Engineer: The target is an Activator of Hsp90 ATPase homologue 1/2-like C-terminal domain-containing protein from Actinomycetes.

Target sequence: MGSTELIVEPGRQDVVVVHDFDAPAEVAFRAYTDPALMPRWKGSERFAVAVDEHDLRVGGRWRLVMTRGDGTEYAMHGVFHEVSAPHRLVSTYEFEAGGPGALQLVVETFEPTPTGCRLTSVSLFASVEDRDRWVPSGGLESGTRASMEALDRVLAS

Starting minibinder sequence: MSEENRQRLYEFFSALFIIDLSLQNPEAKVDREELYEAIEKFVSNPKDKELLKKLVDKLLKAKSNEEMDRAFRKVTDKFLASLQ

Predicted complex (target, then binder):
């Protein structure tokens, strides 16, 4: 079972997630970036996730749609800016219903550890105010932890 | 759609998304005042604020996912009707 830490420091414009996988970087990176697996670990009891686009190349687009049981949809998309398998991924993230300026830069690294690898995911907002607006404290942490635990289960099966 | 109503749409659905994500885990312990603050950060229209705060109160008392979904749907329908 891996461990997950969420870091949201006052006065910064980022959110950092650190997760220790029991799998080597090559395996973790492949599972993390596999669109066929994303519905299994990005979804929850309340939201089904569908992958609309996932062109894992520099300049490629990605798009996810989250659907609640009553049919409500939330969509987000981005562009890959660096794909350096198995160690590094840089992309943008935009929540579509949020209008102009609902944007993050996401930098993710996979580093070897004695027991597997460590993912460090840095999500950078345009300002401290933007970070503080989009990141209420309790819900983000529980959702992030649940997603990482689900991905650990995918890797173990 | 007017420029004012387009802005209301962005603000409403941004706040709704944050509320929805905050409560997606039934085991989550989420403070009412925290969700009220999120509404204040996204939403400028006073009637939209009131509608979303009442939604938060209902969601925190809800006993099932079905009850939560009904509350979200009712509030969303009421908001969309107000854009006409």
């Amino acid at each position: 079972m891996g461990s997950t830490e969420l870091i949201v420091e006052p006065g910064r414009q980022d959110v950092v997630v650190v997760h220790d996988f029991d799998a080597p970087a090559e395996v973790a990176f492949r599972a993390y970036t596999d669109p066929a697996l994303m519905p299994r670990w990005k979804g929850s009891e309340r939201f089904a996730v569908a992958v609309d686009e996932h062109d894992l190349r520099v300049g490629g687009r990605w798009r996810l749609v989250m659907t609640r049981g009553d049919g409500t949809e939330y969509a987000m998309h981005g562009v890959f800016h660096e794909v350096s398998a198995p160690h590094r991924l840089v992309s943008t993230y935009e929540f579509e219903a949020g209008g102009p300026g609902a944007l993050q830069l996401v930098v993710e690294t996979f580093e070897p550890t004695p027991t597997g690898c460590r993912l460090t995911s840095v999500s950078l907002f345009a300002s401290v105010e933007d970070r503080d607006r989009w990141v209420p404290s309790g819900g983000l942490e529980s959702g992030t932890r649940a997603s990482m635990e689900a991905l650990d289960r995918v890797l173990a099966s | 759609m007017s420029e004012e109503n387009r802005q209301r749409l962005y603000e409403f659905f941004s706040a709704l998304f944050i509320i929805d994500l905050s409560l997606q885990n039934p085991e989550a312990k989420v403070d009412r005042e925290e969700l009220y603050e999120a509404i204040e950060k996204f939403v400028s229209n006073p009637k939209d604020k009131e509608l979303l705060k009442k939604l938060v109160d209902k969601l925190l008392k809800a006993k099932s996912n079905e009850e939560m979904d009904r509350a979200f749907r009712k509030v969303t329908d009421k908001f969309l009707a107000s854009l006409q």

Analyst: All structures and binding outcomes here are computed, and none has experimental support.

Engineer: Round 1 changes the binder with D20->N, K41->R and F42->Y. Does that improve binding?

Analyst: No, a large predicted regression, with no reliable pose. In the parent, D20 on the first helix forms salt bridges with target R46 and R68 and hydrogen-bonds to target Y74. On the second helix, K41 and F42 rest against target R133. Asparagine lacks D20's charge, a plausible cause, though the three changes can't be separated.

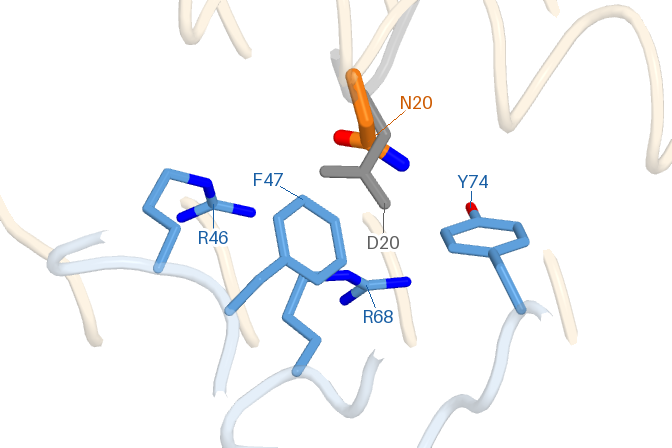
D20->N overlaid on the parent's pose near target R46, F47, R68 and Y74, with the old side chain gray, the new one orange and target residues blue. The close-ups each come from a single predicted structure, whose polar contacts are dashed; a bond that most other predictions lack is treated as absent in the text.

Engineer: Are D20->W, D69->H and F72->W a gain or a loss?

Analyst: Seemingly a heavy loss, as the model finds no convincing complex. Binder D69, on the fourth helix, pairs with the same arginines as D20, and binder F72 leans on target R68. Removing both acids probably leaves that positive patch without a partner.

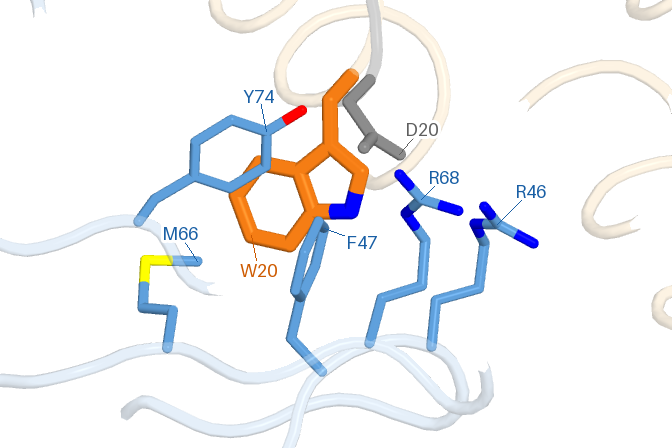
D20->W overlaid on the parent's pose near target R46, F47, R68 and Y74.

Engineer: Characterise the outcome of Y10->M, F17->Y and N25->S.

Analyst: Predicted binding is about unchanged, so the starting design remains the parent. Binder Y17 keeps phenylalanine's packing against target Y74, M76 and F95 and adds a hydrogen bond to target Y93. Binder M10 loses tyrosine's contact with target P100, while position 25 still only grazes target S142. The extra bond brings no net gain in this combination.

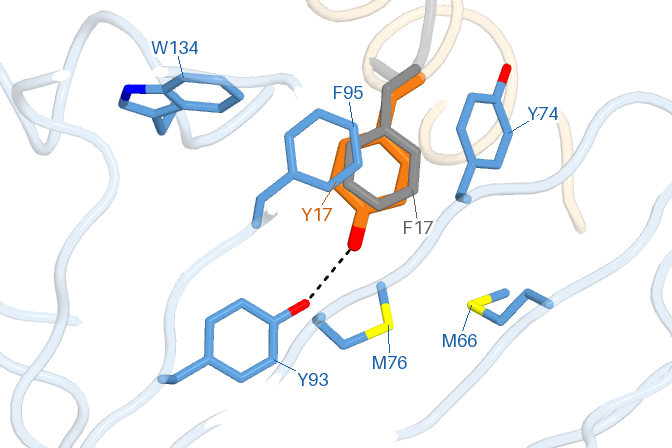
F17->Y among target Y74, M76, Y93 and F95.

Engineer: Do D20->A, L21->F and R73->L disrupt association?

Analyst: Yes, predicted association weakens, though a pose survives. Binder A20 gives up both salt bridges and the hydrogen bond, and binder D69 loses its bridge to target R46. F21 now packs against target F47 and M66, while position 73 still just brushes target D70. The added packing apparently cannot offset the lost charge pairs.

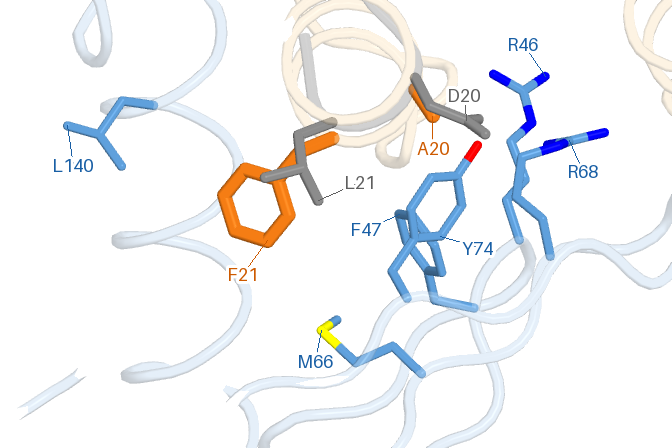
D20->A and L21->F beside target R46, F47, M66, R68 and Y74.

Engineer: Do Q24->R, M68->K and F72->Y improve on the parent?

Analyst: No, the prediction is far worse, with no trustworthy pose. In the parent, binder Q24 hydrogen-bonds to target S44, and both Q24 and binder M68 lie against target R46. Placing two positive charges beside that arginine may cause repulsion.

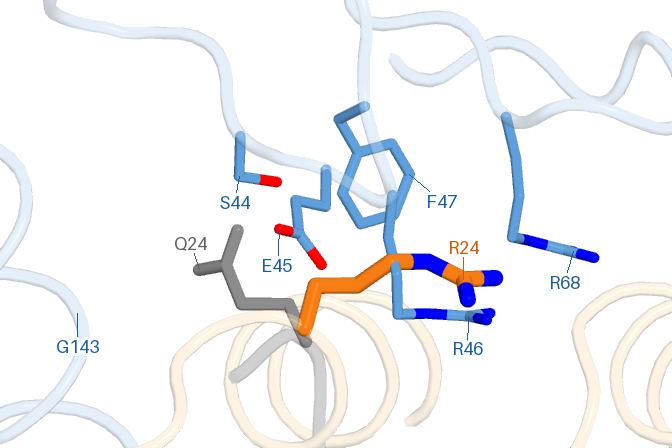
Q24->R overlaid on the parent's pose near target S44, R46 and F47.

Engineer: Gain or loss for F13->I, S22->L and D69->L?

Analyst: A large predicted loss, without a dependable complex. Binder F13 and S22 only skim the target, whereas D69 bridges target R46 and R68. Losing that acid is the likeliest explanation, although F13 could also support the binder's fold.

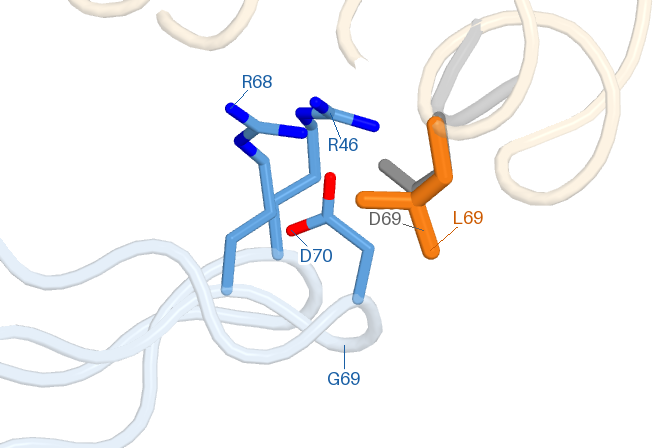
D69->L overlaid on the parent's pose near target R46, R68, G69 and D70.

Engineer: How would you characterise Y10->H, I18->V and N25->D?

Analyst: Improved binding is predicted, and this becomes the parent. Binder H10 stays against target G98 and G99, trading the P100 contact for a hydrogen bond to the backbone of target A97. D25, in a binder loop, now hydrogen-bonds to target S142. V18 keeps isoleucine's contacts with target W134 and P136. The new bonds may explain the gain, even though binder Q24 loses its hold on target S44, R46 and F47.

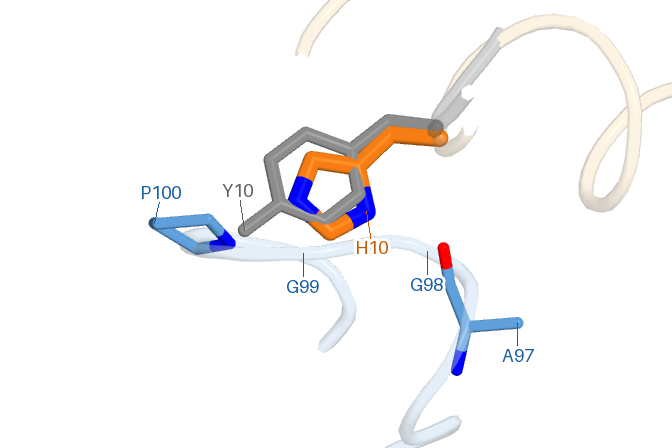
Y10->H beside target A97, G98, G99 and P100.

Engineer: Is association disrupted by D20->E, M68->R and F72->L?

Analyst: No, it is predicted to be essentially unaffected, and the parent stays. Binder E20 retains the bridge to target R68 and the bond to target Y74, but not the bridge to R46. The binder's new R68 hardly reaches target R46, and L72 packs as phenylalanine did. A longer acid seems tolerable at 20, and a positive charge at 68 need not be ruinous.

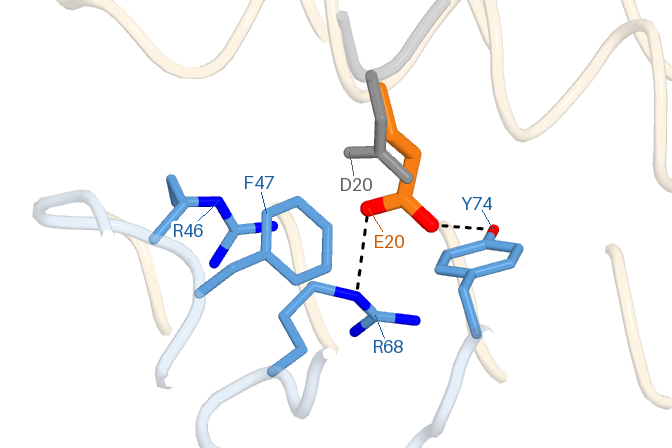
D20->E beside target R46, F47, R68 and Y74.

Engineer: Are L16->M, E34->A and F42->Y an improvement?

Analyst: No, a predicted regression. Binder A34 loses glutamate's hydrogen bonds to target S137. Y42 packs on target D132 and R133 instead of R133 and W134, and binder K41 slips off R133. Position 16 remains peripheral. Either second-helix change could be responsible.

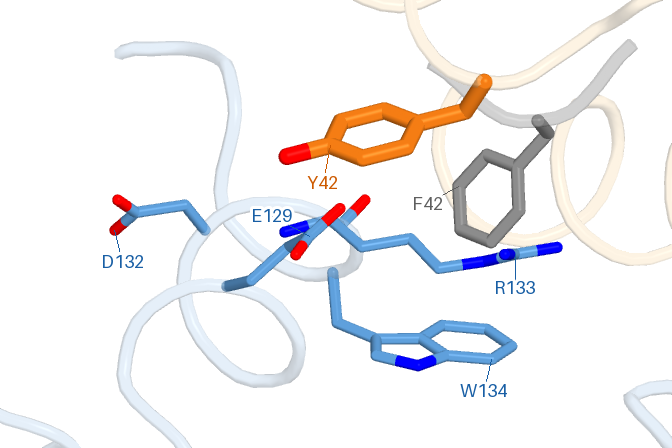
F42->Y beside target D132, R133 and W134.

Engineer: Do F17->L, D20->L and F72->W amount to a gain or a loss?

Analyst: Seemingly a severe loss, with no credible pose modelled. Leucine at 17 offers less surface than phenylalanine to target Y74, M76 and F95, and at 20 it cannot pair with the arginines. Tryptophan at 72 might also crowd target R68.

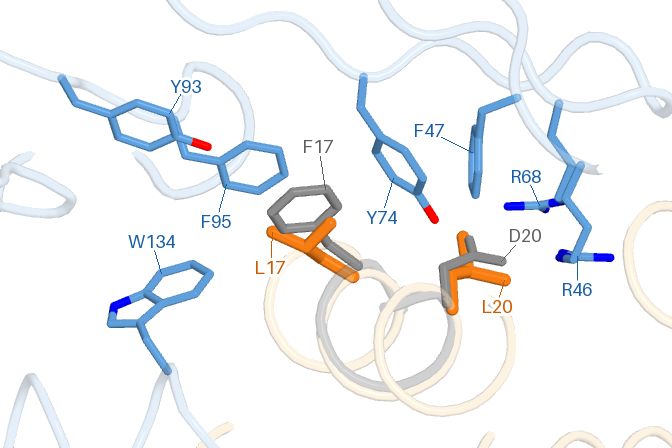
F17->L and D20->L overlaid on the parent's pose near target R46, R68, Y74 and F95.

Engineer: Characterise E34->Y, M68->Y and R73->M.

Analyst: Predicted binding is badly impaired, and the placement becomes uncertain. In the parent, binder E34 bonds to target S137, M68 touches target R46, and R73 touches target D70. The bulky rings may not fit, or the positive charge beside D70 may be missed.

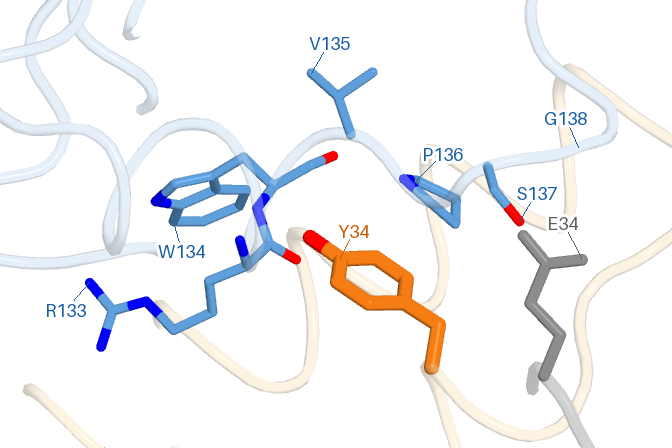
E34->Y overlaid on the parent's pose near target P136, S137 and G138.

Engineer: Do Q24->I, V43->I and F72->A disrupt association?

Analyst: No, the prediction says they promote it, making this the new parent. Binder Q24 was touching target G143, whereas I24 packs against target S44 and F47, a reasonable setting for a nonpolar side chain. Position 43 has no lasting target contact either way. A72 nearly lets go of target R68, so the ring appears dispensable. Binder V30 also gains contact with target G138, and N65 with target R46. No single change can take the credit.

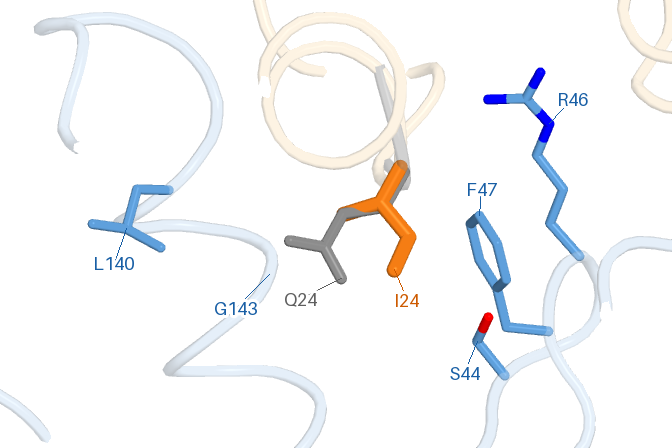
Q24->I beside target S44, F47 and G143.

Engineer: Does binding improve with H10->R, S22->L and F42->I?

Analyst: No, it is predicted to be neither better nor worse, so the parent stands. Binder L22 gains packing on target P136 and L140, and I42 keeps target R133 and W134. But R10 loses the bond to target A97, and binder D25 loses target S142. Gains and losses may cancel.

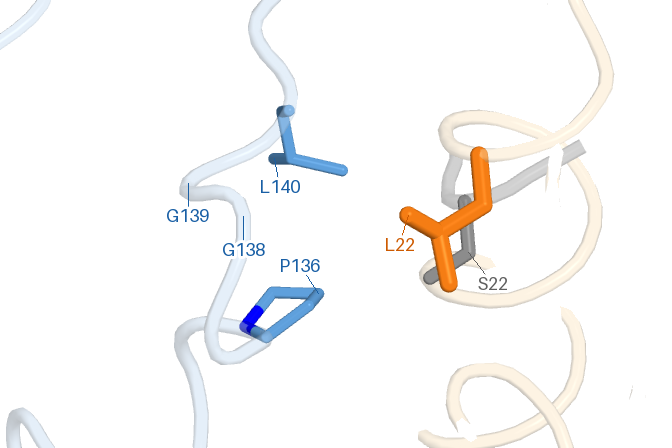
S22->L beside target P136, G139 and L140.

Engineer: Gain or loss with L16->Y, V30->L and R73->D?

Analyst: A steep predicted loss, with no settled pose. The parent's R73 forms a salt bridge with target D70 and a hydrogen bond with target T72, so aspartate there would probably be repelled by D70. Enlarging binder L16, near target Y74, or V30, against target G138, could add crowding.

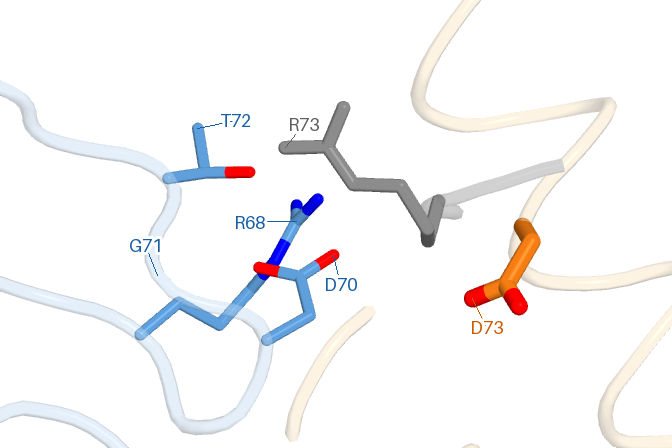
R73->D overlaid on the parent's pose near target R68, D70 and T72.

Engineer: What is the binding outcome of L21->M, D25->Q and E34->D?

Analyst: Improved in the prediction, so all three carry forward. Binder L21 only grazed the target, while flexible M21 packs against target F47 and M66. Q25 gives up the hydrogen bond to target S142 but lies against both S142 and A146. D34 scarcely touches target S137, where glutamate packed. Better packing at 21 and 25 plausibly drives the gain.

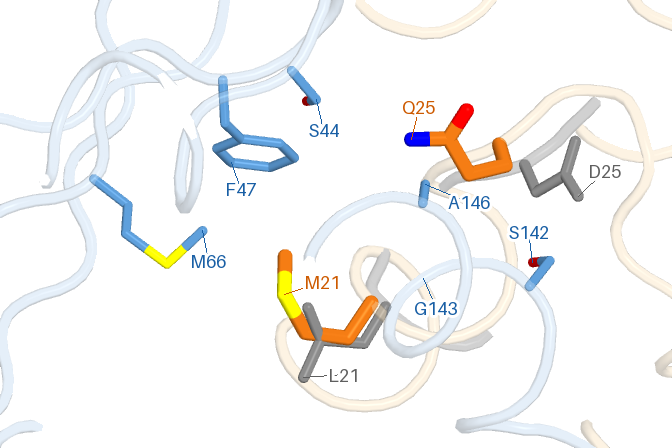
D25->Q and L21->M beside target F47, M66, S142 and A146.

Engineer: Which design is best overall?

Analyst: That one, with a confidently modelled interface and far better predicted binding than the start. It carries Y10->H, I18->V, L21->M, Q24->I, N25->Q, E34->D, V43->I and F72->A.

Final sequence: MSEENRQRLHEFFSALFVIDMSLIQPEAKVDREDLYEAIEKFISNPKDKELLKKLVDKLLKAKSNEEMDRAARKVTDKFLASLQ

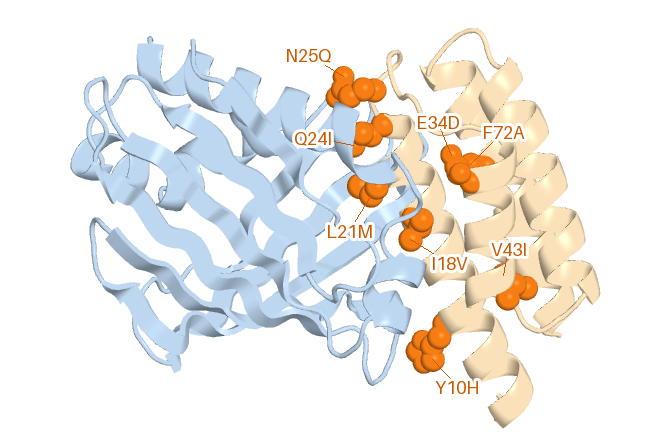
The whole final complex, with the target pale blue, the binder pale orange and side chains that differ from the start as orange spheres.

Engineer: What does this target want from a binder?

Analyst: The predictions favor acids at binder positions 20 and 69, facing target R46 and R68. Every variant lacking either fared worse, though always alongside other changes. They also favor an aromatic at 17 against target Y74, M76 and F95, and nonpolar side chains at 18 and 42 against target W134. Methionine at 21 and isoleucine at 24 suit target F47. At the edges, histidine at 10 reaches the backbone of target A97, glutamine at 25 covers target S142 and A146, and arginine at 73 pairs with target D70. Position 72 can be small.

Beyond keeping the two acids, the predictions suggest avoiding arginine at 24, an acid at 73, tyrosine at 34 or 42, and larger rings at 68 or 72, though none of these was tried alone.